# Reading a nanobody interface, swap by swap

The starting design is a nanobody modelled against a largely helical patch on a putative Fic-family toxin from Bacilli.

Target: MFSKAAVLLINLIKKHPFHNANKRTAFLAAYIFLKLNGYSLKMENQEVVGFVVKIATYQGEFDELKEATTDVLKNNSTKIDTKK

Starting nanobody: QVQLVESGGGLVQAGGSLRLSCAASRRGFDLKAMAWFRQAPGKEREFVAKINLKVGLATYGDSVKGRFTISRDNAEYLVYLQMDSLKPEDTAVYYCAAESSSYTGVGVEDFDYWGQGTQVTVSS

Structure prediction before any mutation:
């Protein structure tokens, strides 16, 4: 599931990588996806900026970006209460 | 076998800055991530920061967010920890760690290789 959130985030960012509003919308989409799946994604604003900019500017292999992005989302998420 | 060598530790006054370095030998291994942990006297080893060596994405522990920055040199398997706005609570032995098989996790058990540590002391 974090892997699916990572793919969503990367694909949305890569659509318009030089547009700041797109990066924020993409992060919000990943946040909502994880919340609907029982996880609260929490990152400080400066962390979010650095995170989405790195995704937007990375020019290497997709699978490596996906794995790294998945790890960041997982490490910044906590499970919401068990009512789901 | 990977060997990790930390440097840059020392004594600094509160509010000051310090930069730690960690160099990893690449004797036949393709490391995935490098991290910093710290251990204060009488406390458990605490995650500080992690950087993915392929992509450069970083994760930080809550106690250091906004004050510490992990980065990598484009040179092979060399990472830094820039520590700004240091507090006496940051006093600890700082350990460099590395993992080669997985990008997951920020726990002590998730890292395959460890350095011997470097002392950081922050005086008030």
């Amino acid at each position: 599931m974090f892997s699916k959130a990572a793919v969503l985030l990367i694909n949305l960012i890569k659509k318009h990588p030089f547009h700041n509003a797109n990066k924020r919308t993409a992060f919000l989409a990943a946040y909502i996806f994880l919340k609907l799946n029982g996880y609260s994604l929490k990152m400080e604003n400066q962390e979010v900026v650095g995170f989405v900019v790195k995704i937007a500017t990375y020019q290497g292999e997709f699978d490596e970006l996906k794995e790294a992005t998945t790890d960041v989302l997982k490490n910044n998420s906590t499970k919401i209460d068990t009512k789901k | 076998q990977v060997q990790l060598v930390e440097s840059g530790g020392g004594l600094v006054q509160a509010g000051g800055s310090l930069r730690l370095s960690c160099a990893a030998s690449r004797r036949g291994f393709d490391l995935k991530a490098m991290a910093w942990f710290r251990q204060a006297p009488g406390k458990e080893r605490e995650f500080v920061a992690k950087i993915n060596l392929k992509v450069g994405l970083a994760t930080y522990g809550d106690s250091v967010k906004g004050r510490f920055t992990i980065s990598r040199d484009n040179a092979e398997y060399l990472v830094y920890l820039q520590m700004d706005s240091l507090k006496p609570e940051d006093t600890a032995v700082y350990y460099c760690a590395a993992e080669s098989s997985s990008y997951t996790g920020v726990g002590v058990e998730d890292f395959d290789y460890w350095g011997q540590g470097t002392q950081v002391t922050v005086s008030s």

Numbering runs sequentially along each chain, with no antibody scheme. In the binder's CDR2 loop, Val55 and Leu57 cover a mostly nonpolar stretch that includes target Phe51, Leu65, Ala68 and Val72, while Lys50 forms a salt bridge with target Asp71. From CDR3, Tyr103 rests on target Glu67 and the Gly105 backbone hydrogen-bonds to Asp71.

Every structure and verdict here comes from a prediction model, with nothing measured at the bench. Each mutant is compared with the parent, the best design so far, and swaps are always in the binder.

## 1. Position 55

Q: What does alanine in place of Val55 do?

A: Predicted affinity is higher, and this mutant becomes the parent. Valine touches target Tyr58, Glu64, Leu65 and Ala68; alanine keeps only Tyr58. Elsewhere, binder Lys32 gains a salt bridge to Glu67, and Tyr103 gains a hydrogen bond to Glu64 and packing on Ala68. The benefit may come from this resettling.

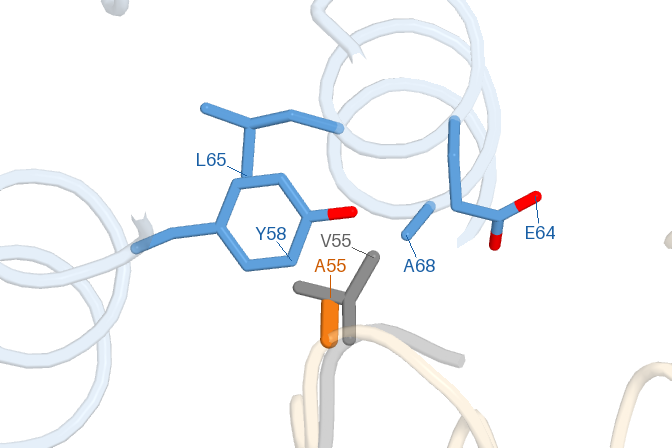
Alanine in place of Val55 near target Tyr58, Glu64, Leu65 and Ala68, with the old side chain gray, the new orange and target residues blue. The close-ups each come from a single predicted structure, whose polar contacts are dashed; the text counts only contacts that most of the models share.

## 2. Positions 54, 55, 57 and 104

Q: How does the binder fare with histidine in place of Lys54, valine in place of Ala55, phenylalanine in place of Leu57 and arginine in place of Thr104?

A: The calculation favors the set, and all four carry forward. Phe57 keeps leucine's contacts and adds target Ile55 and Leu65, plausibly filling the nonpolar surface better. Val55 regains Leu65 and Ala68, though binder Asn52 slips off Ala68. His54 still rests on Glu64, and Arg104 only grazes Asp71, as threonine did. No single swap can take the credit.

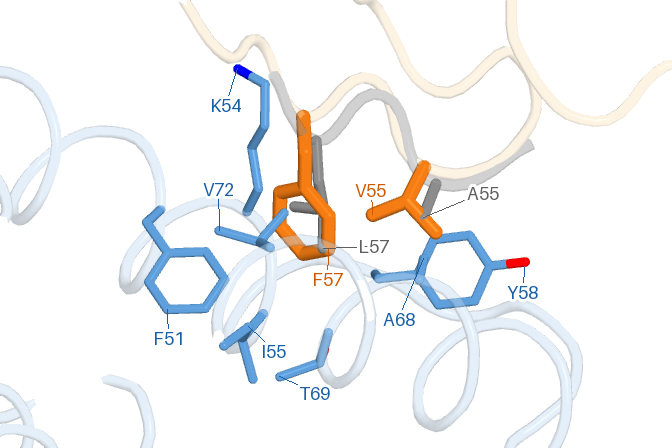
Phenylalanine at 57 and valine at 55, with target Phe51, Ile55, Tyr58 and Ala68.

## 3. Position 50

Q: What follows from asparagine in place of Lys50?

A: Predicted affinity is far lower. The model cannot place the mutant reliably. Asparagine is shorter and uncharged, so losing the salt bridge to target Asp71 is the likely cause.

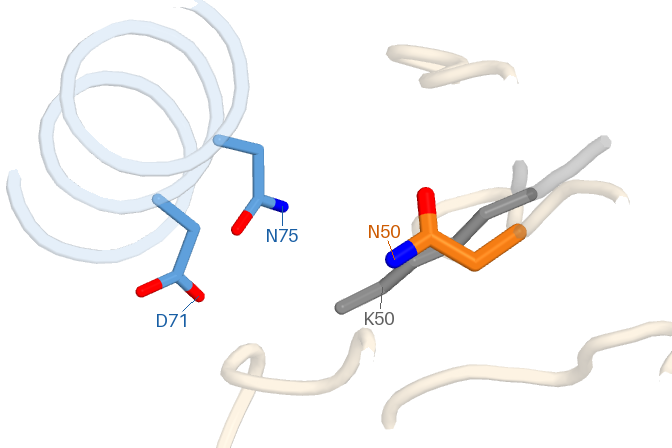
Asparagine in place of Lys50, with target Asp71 and Asn75.

## 4. Position 55

Q: And tryptophan in place of Val55?

A: It is strongly disfavored by the calculation, and no dependable binding arrangement emerges. Valine sits against target Tyr58, Leu65 and Ala68. Since alanine also fits there, the space probably suits small side chains and cannot take an indole ring.

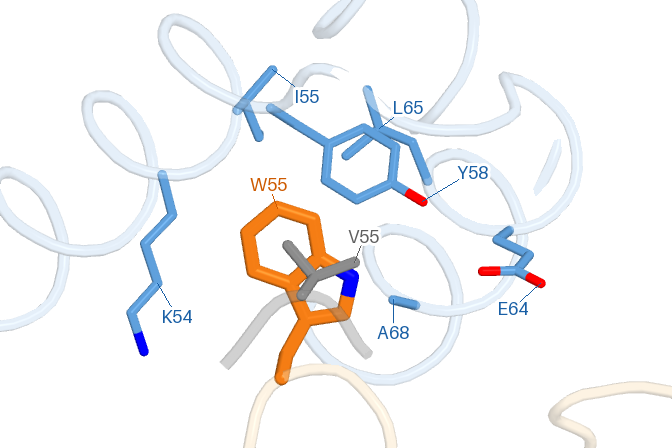
Tryptophan in place of Val55, with target Tyr58, Leu65 and Ala68.

## 5. Position 57

Q: What does tyrosine in place of Phe57 bring?

A: Predicted affinity is lower. The ring keeps most of its contacts and gains a hydrogen bond to target Thr69, but loses Leu65. That bond may not repay the cost of putting a hydroxyl in mostly nonpolar surroundings.

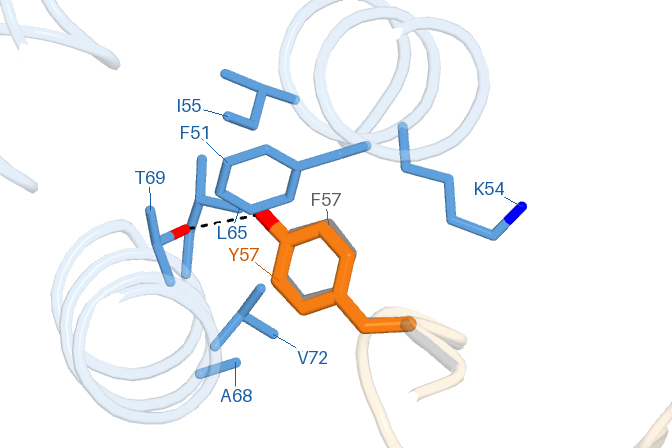
Tyrosine in place of Phe57, with target Phe51, Leu65 and Thr69.

## 6. Position 103

Q: How does arginine in place of Tyr103 fare?

A: The calculation heavily disfavors it. Tyrosine hydrogen-bonds to target Glu64 and lies against Glu67, Ala68 and Asp71. Arginine holds no lasting contact despite those acidic neighbors, and binder Lys32 loses its bridge to Glu67. Positive charge apparently cannot replace the ring's fit.

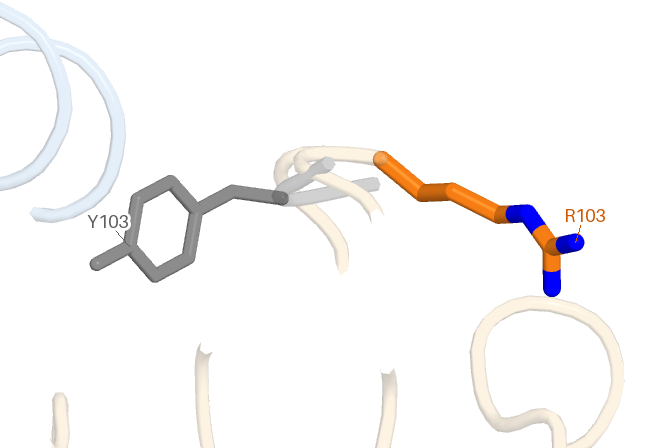
Arginine in place of Tyr103, with the old binder laid onto the new pose.

## 7. Position 52

Q: What happens with tyrosine in place of Asn52?

A: Predicted affinity is higher, making this the new parent. Asparagine only brushes target Glu64 and Ala68, whereas tyrosine packs against Ala68, Asp71 and Val72 and hydrogen-bonds to Asp71. Binder Thr59 also reaches Val72. Fuller coverage of this helix seems to outweigh Val55 leaving Ala68 and Phe57 leaving Leu65.

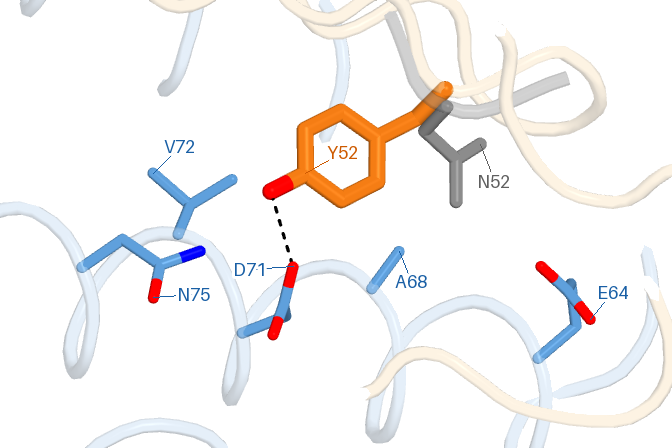
Tyrosine in place of Asn52, with target Ala68, Asp71 and Val72.

## 8. Position 103

Q: What about leucine in place of Tyr103?

A: This swap is disfavored by the calculation. Leucine still lies against target Glu67, Ala68 and Asp71, and makes a backbone hydrogen bond to Glu67, but loses Glu64 entirely. Keeping some packing may explain why it costs less than arginine did.

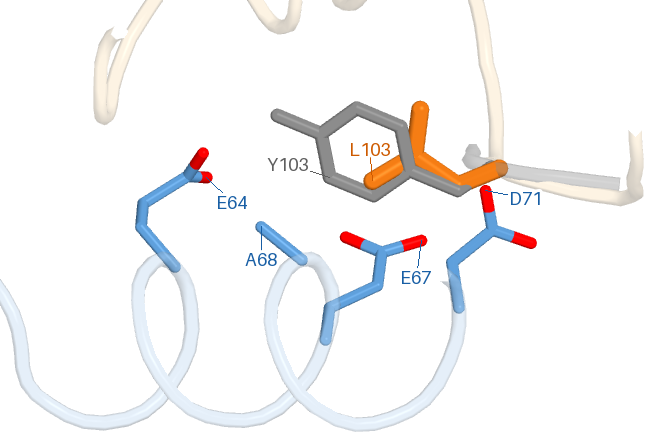
Leucine in place of Tyr103, with target Glu64, Glu67, Ala68 and Asp71.

## 9. Positions 52, 57, 104 and 111

Q: What comes of arginine in place of Tyr52, alanine in place of Phe57, tyrosine in place of Arg104 and methionine in place of Phe111?

A: Predicted affinity is much lower, and the docking becomes uncertain. In the parent, Arg104 and Phe111 make little or no target contact, while Tyr52 and Phe57 share target Ala68 and Val72. Removing both rings is a plausible cause, though neither swap is isolated.

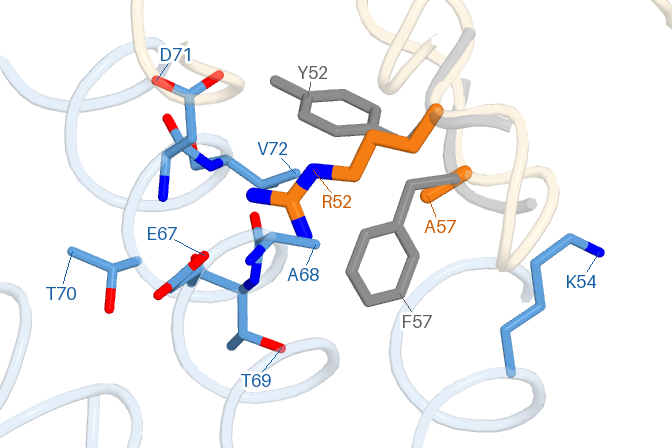
Alanine at 57 and arginine at 52, laid onto the parent's pose, with target Ala68, Asp71 and Val72.

## 10. Positions 54, 55, 56 and 103

Q: What is the effect of glycine in place of His54, isoleucine in place of Val55, arginine in place of Gly56 and tryptophan in place of Tyr103?

A: The set is strongly disfavored by the calculation, which finds no trustworthy pose. The swaps alter both His54 and Tyr103, which touch target Glu64, and add bulk near target Tyr58 and Lys54. Which matters most is unresolved.

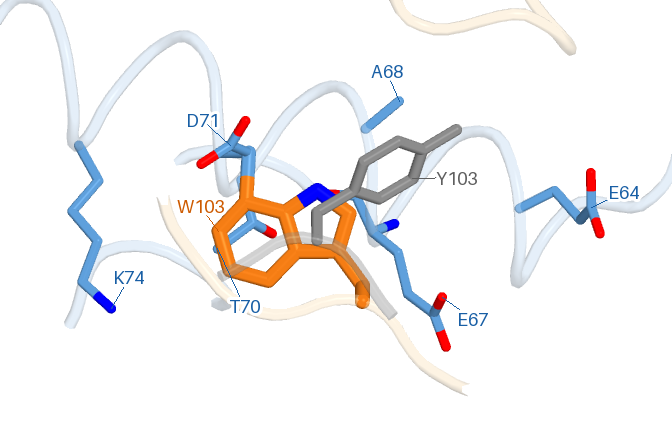
Tryptophan in place of Tyr103, with target Glu64, Glu67 and Asp71.

## 11. Positions 52, 57, 99 and 103

Q: How does a mutant fare with arginine in place of Tyr52, leucine in place of Phe57, arginine in place of Glu99 and leucine in place of Tyr103?

A: Its predicted affinity is far lower. Arg52 forms a salt bridge with target Asp71, and the like-charge approach of binder Glu99 to Asp71 disappears. But the binder shifts: Leu57 misses target Ile55 and Thr69, Leu103 has no stable contact, and Lys32 loses its bridge to Glu67. Better charge matching around Asp71 does not appear to offset these losses.

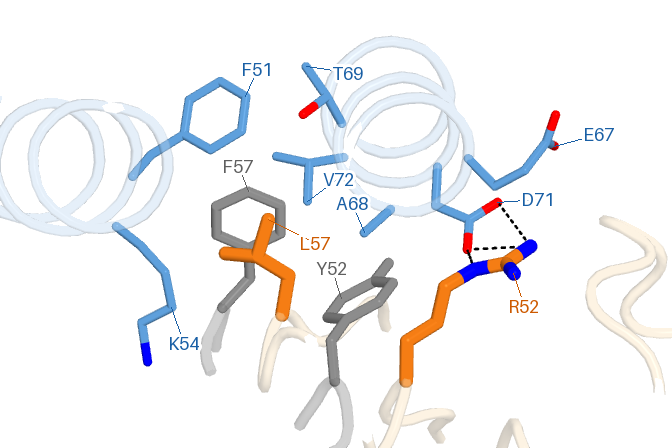
Leucine at 57 and arginine at 52, with target Phe51, Asp71 and Val72.

## 12. Position 32

Q: What does alanine in place of Lys32 do?

A: Predicted affinity is lower. This CDR1 lysine forms salt bridges with target Glu64 and Glu67, and alanine reaches neither, which suggests the charge pairing contributes.

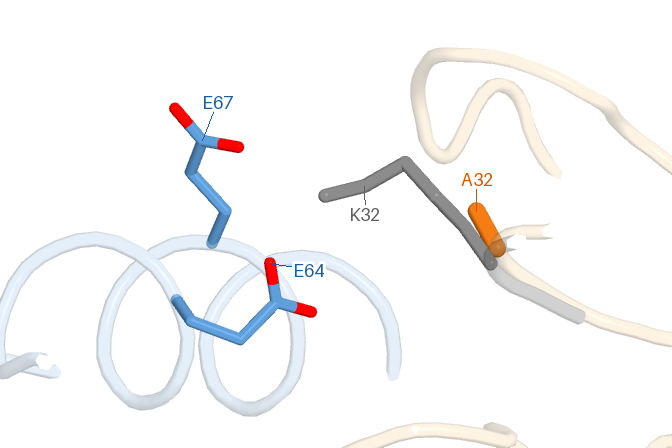
Alanine in place of Lys32, with target Glu64 and Glu67.

## 13. Position 57

Q: And serine in place of Phe57?

A: The calculation disfavors it sharply. Serine merely skims target Phe51, Lys54 and Val72, and binder Thr59 loses Val72. A small polar side chain probably leaves too much of the nonpolar patch uncovered.

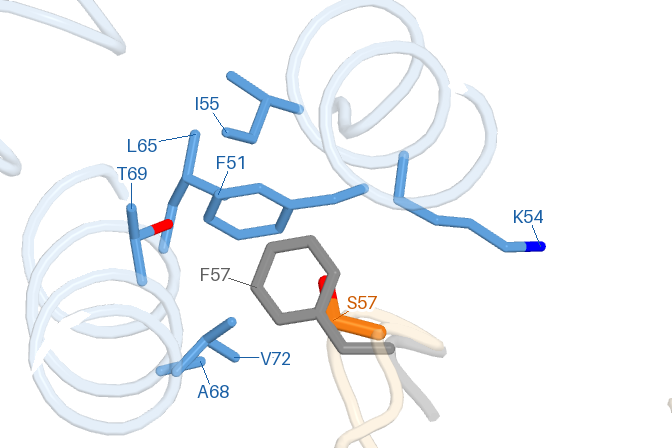
Serine in place of Phe57, with target Phe51, Lys54 and Val72.

## 14. Positions 31, 52, 57 and 104

Q: What follows from isoleucine in place of Leu31, asparagine in place of Tyr52, leucine in place of Phe57 and serine in place of Arg104?

A: Predicted affinity is much lower. Asn52 keeps only target Ala68, and Leu57 gives up target Ile55 and Thr69. Positions 31 and 104 make little or no contact either way. Thinner CDR2 packing is a likely cause, consistent with mutant 7, though the swaps cannot be separated here.

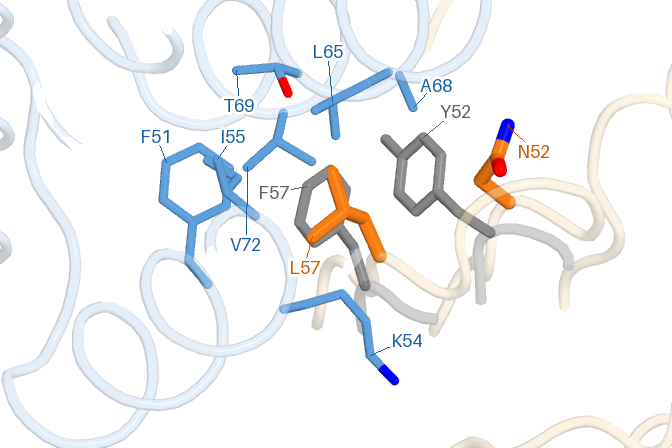
Leucine at 57 and asparagine at 52, with target Ile55, Ala68, Thr69 and Val72.

## 15. Position 52

Q: What happens with threonine in place of Tyr52?

A: Predicted affinity is about the same, so the parent stays. Threonine touches only target Ala68, but binder Val55 regains Ala68 and Phe57 regains Leu65, perhaps compensating. Tyrosine's ring and hydrogen bond therefore look dispensable, and the contacts do not fully explain its advantage over asparagine.

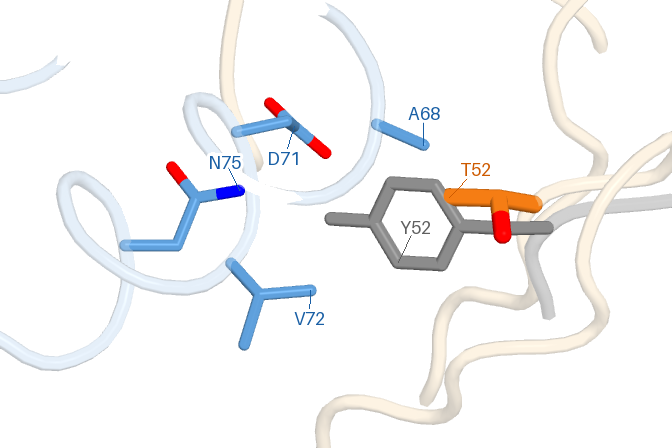
Threonine in place of Tyr52, with target Ala68, Asp71 and Val72.

## 16. Position 106

Q: What does tyrosine in place of Val106 bring?

A: The calculation is essentially indifferent, and valine is kept. Both rest on target Asn75. Tyrosine adds a hydrogen bond to Asn76, and binder Tyr60 picks up target Glu47, yet these extra contacts bring no clear predicted gain.

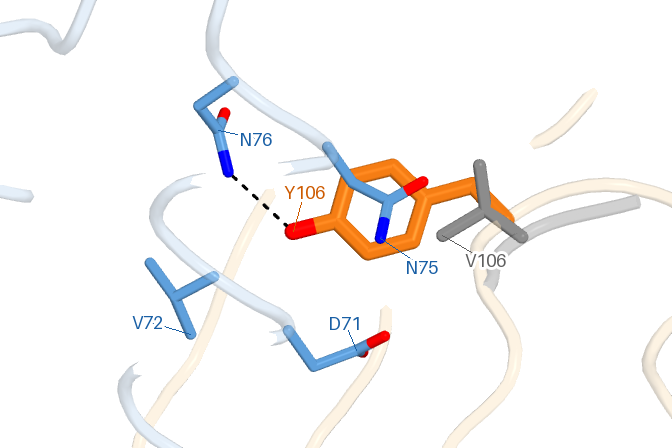
Tyrosine in place of Val106, with target Asn75 and Asn76.

## What this target wants

The best design is mutant 7, which differs from the start by Tyr52, His54, Phe57 and Arg104. Its predicted affinity is far higher, and its modelled interface is confident.

Final nanobody: QVQLVESGGGLVQAGGSLRLSCAASRRGFDLKAMAWFRQAPGKEREFVAKIYLHVGFATYGDSVKGRFTISRDNAEYLVYLQMDSLKPEDTAVYYCAAESSSYRGVGVEDFDYWGQGTQVTVSS

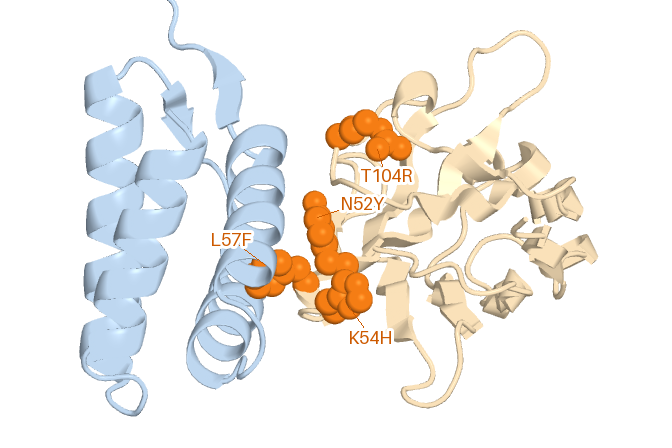
The whole final complex, target pale blue and binder pale orange, with side chains that differ from the start as orange spheres.

The predictions favor a nonpolar core flanked by polar anchors. Binder position 57 does best with phenylalanine, spread over target Phe51, Ile55, Ala68 and Val72, and position 55 suits a small nonpolar residue beside Tyr58. Lysines at 50 and 32 answer the target's acids, Asp71 and the Glu64–Glu67 pair respectively. Position 103 prefers tyrosine, which combines packing with a hydrogen bond to Glu64. There is more latitude at 52, which takes tyrosine or threonine, and at 106, which takes valine or tyrosine.

The calculations argue against great bulk at 55, a small or hydroxyl-bearing residue at 57, removing either lysine, and trading the ring at 103 for arginine or leucine. An added hydrogen bond or salt bridge does not by itself ensure higher predicted affinity.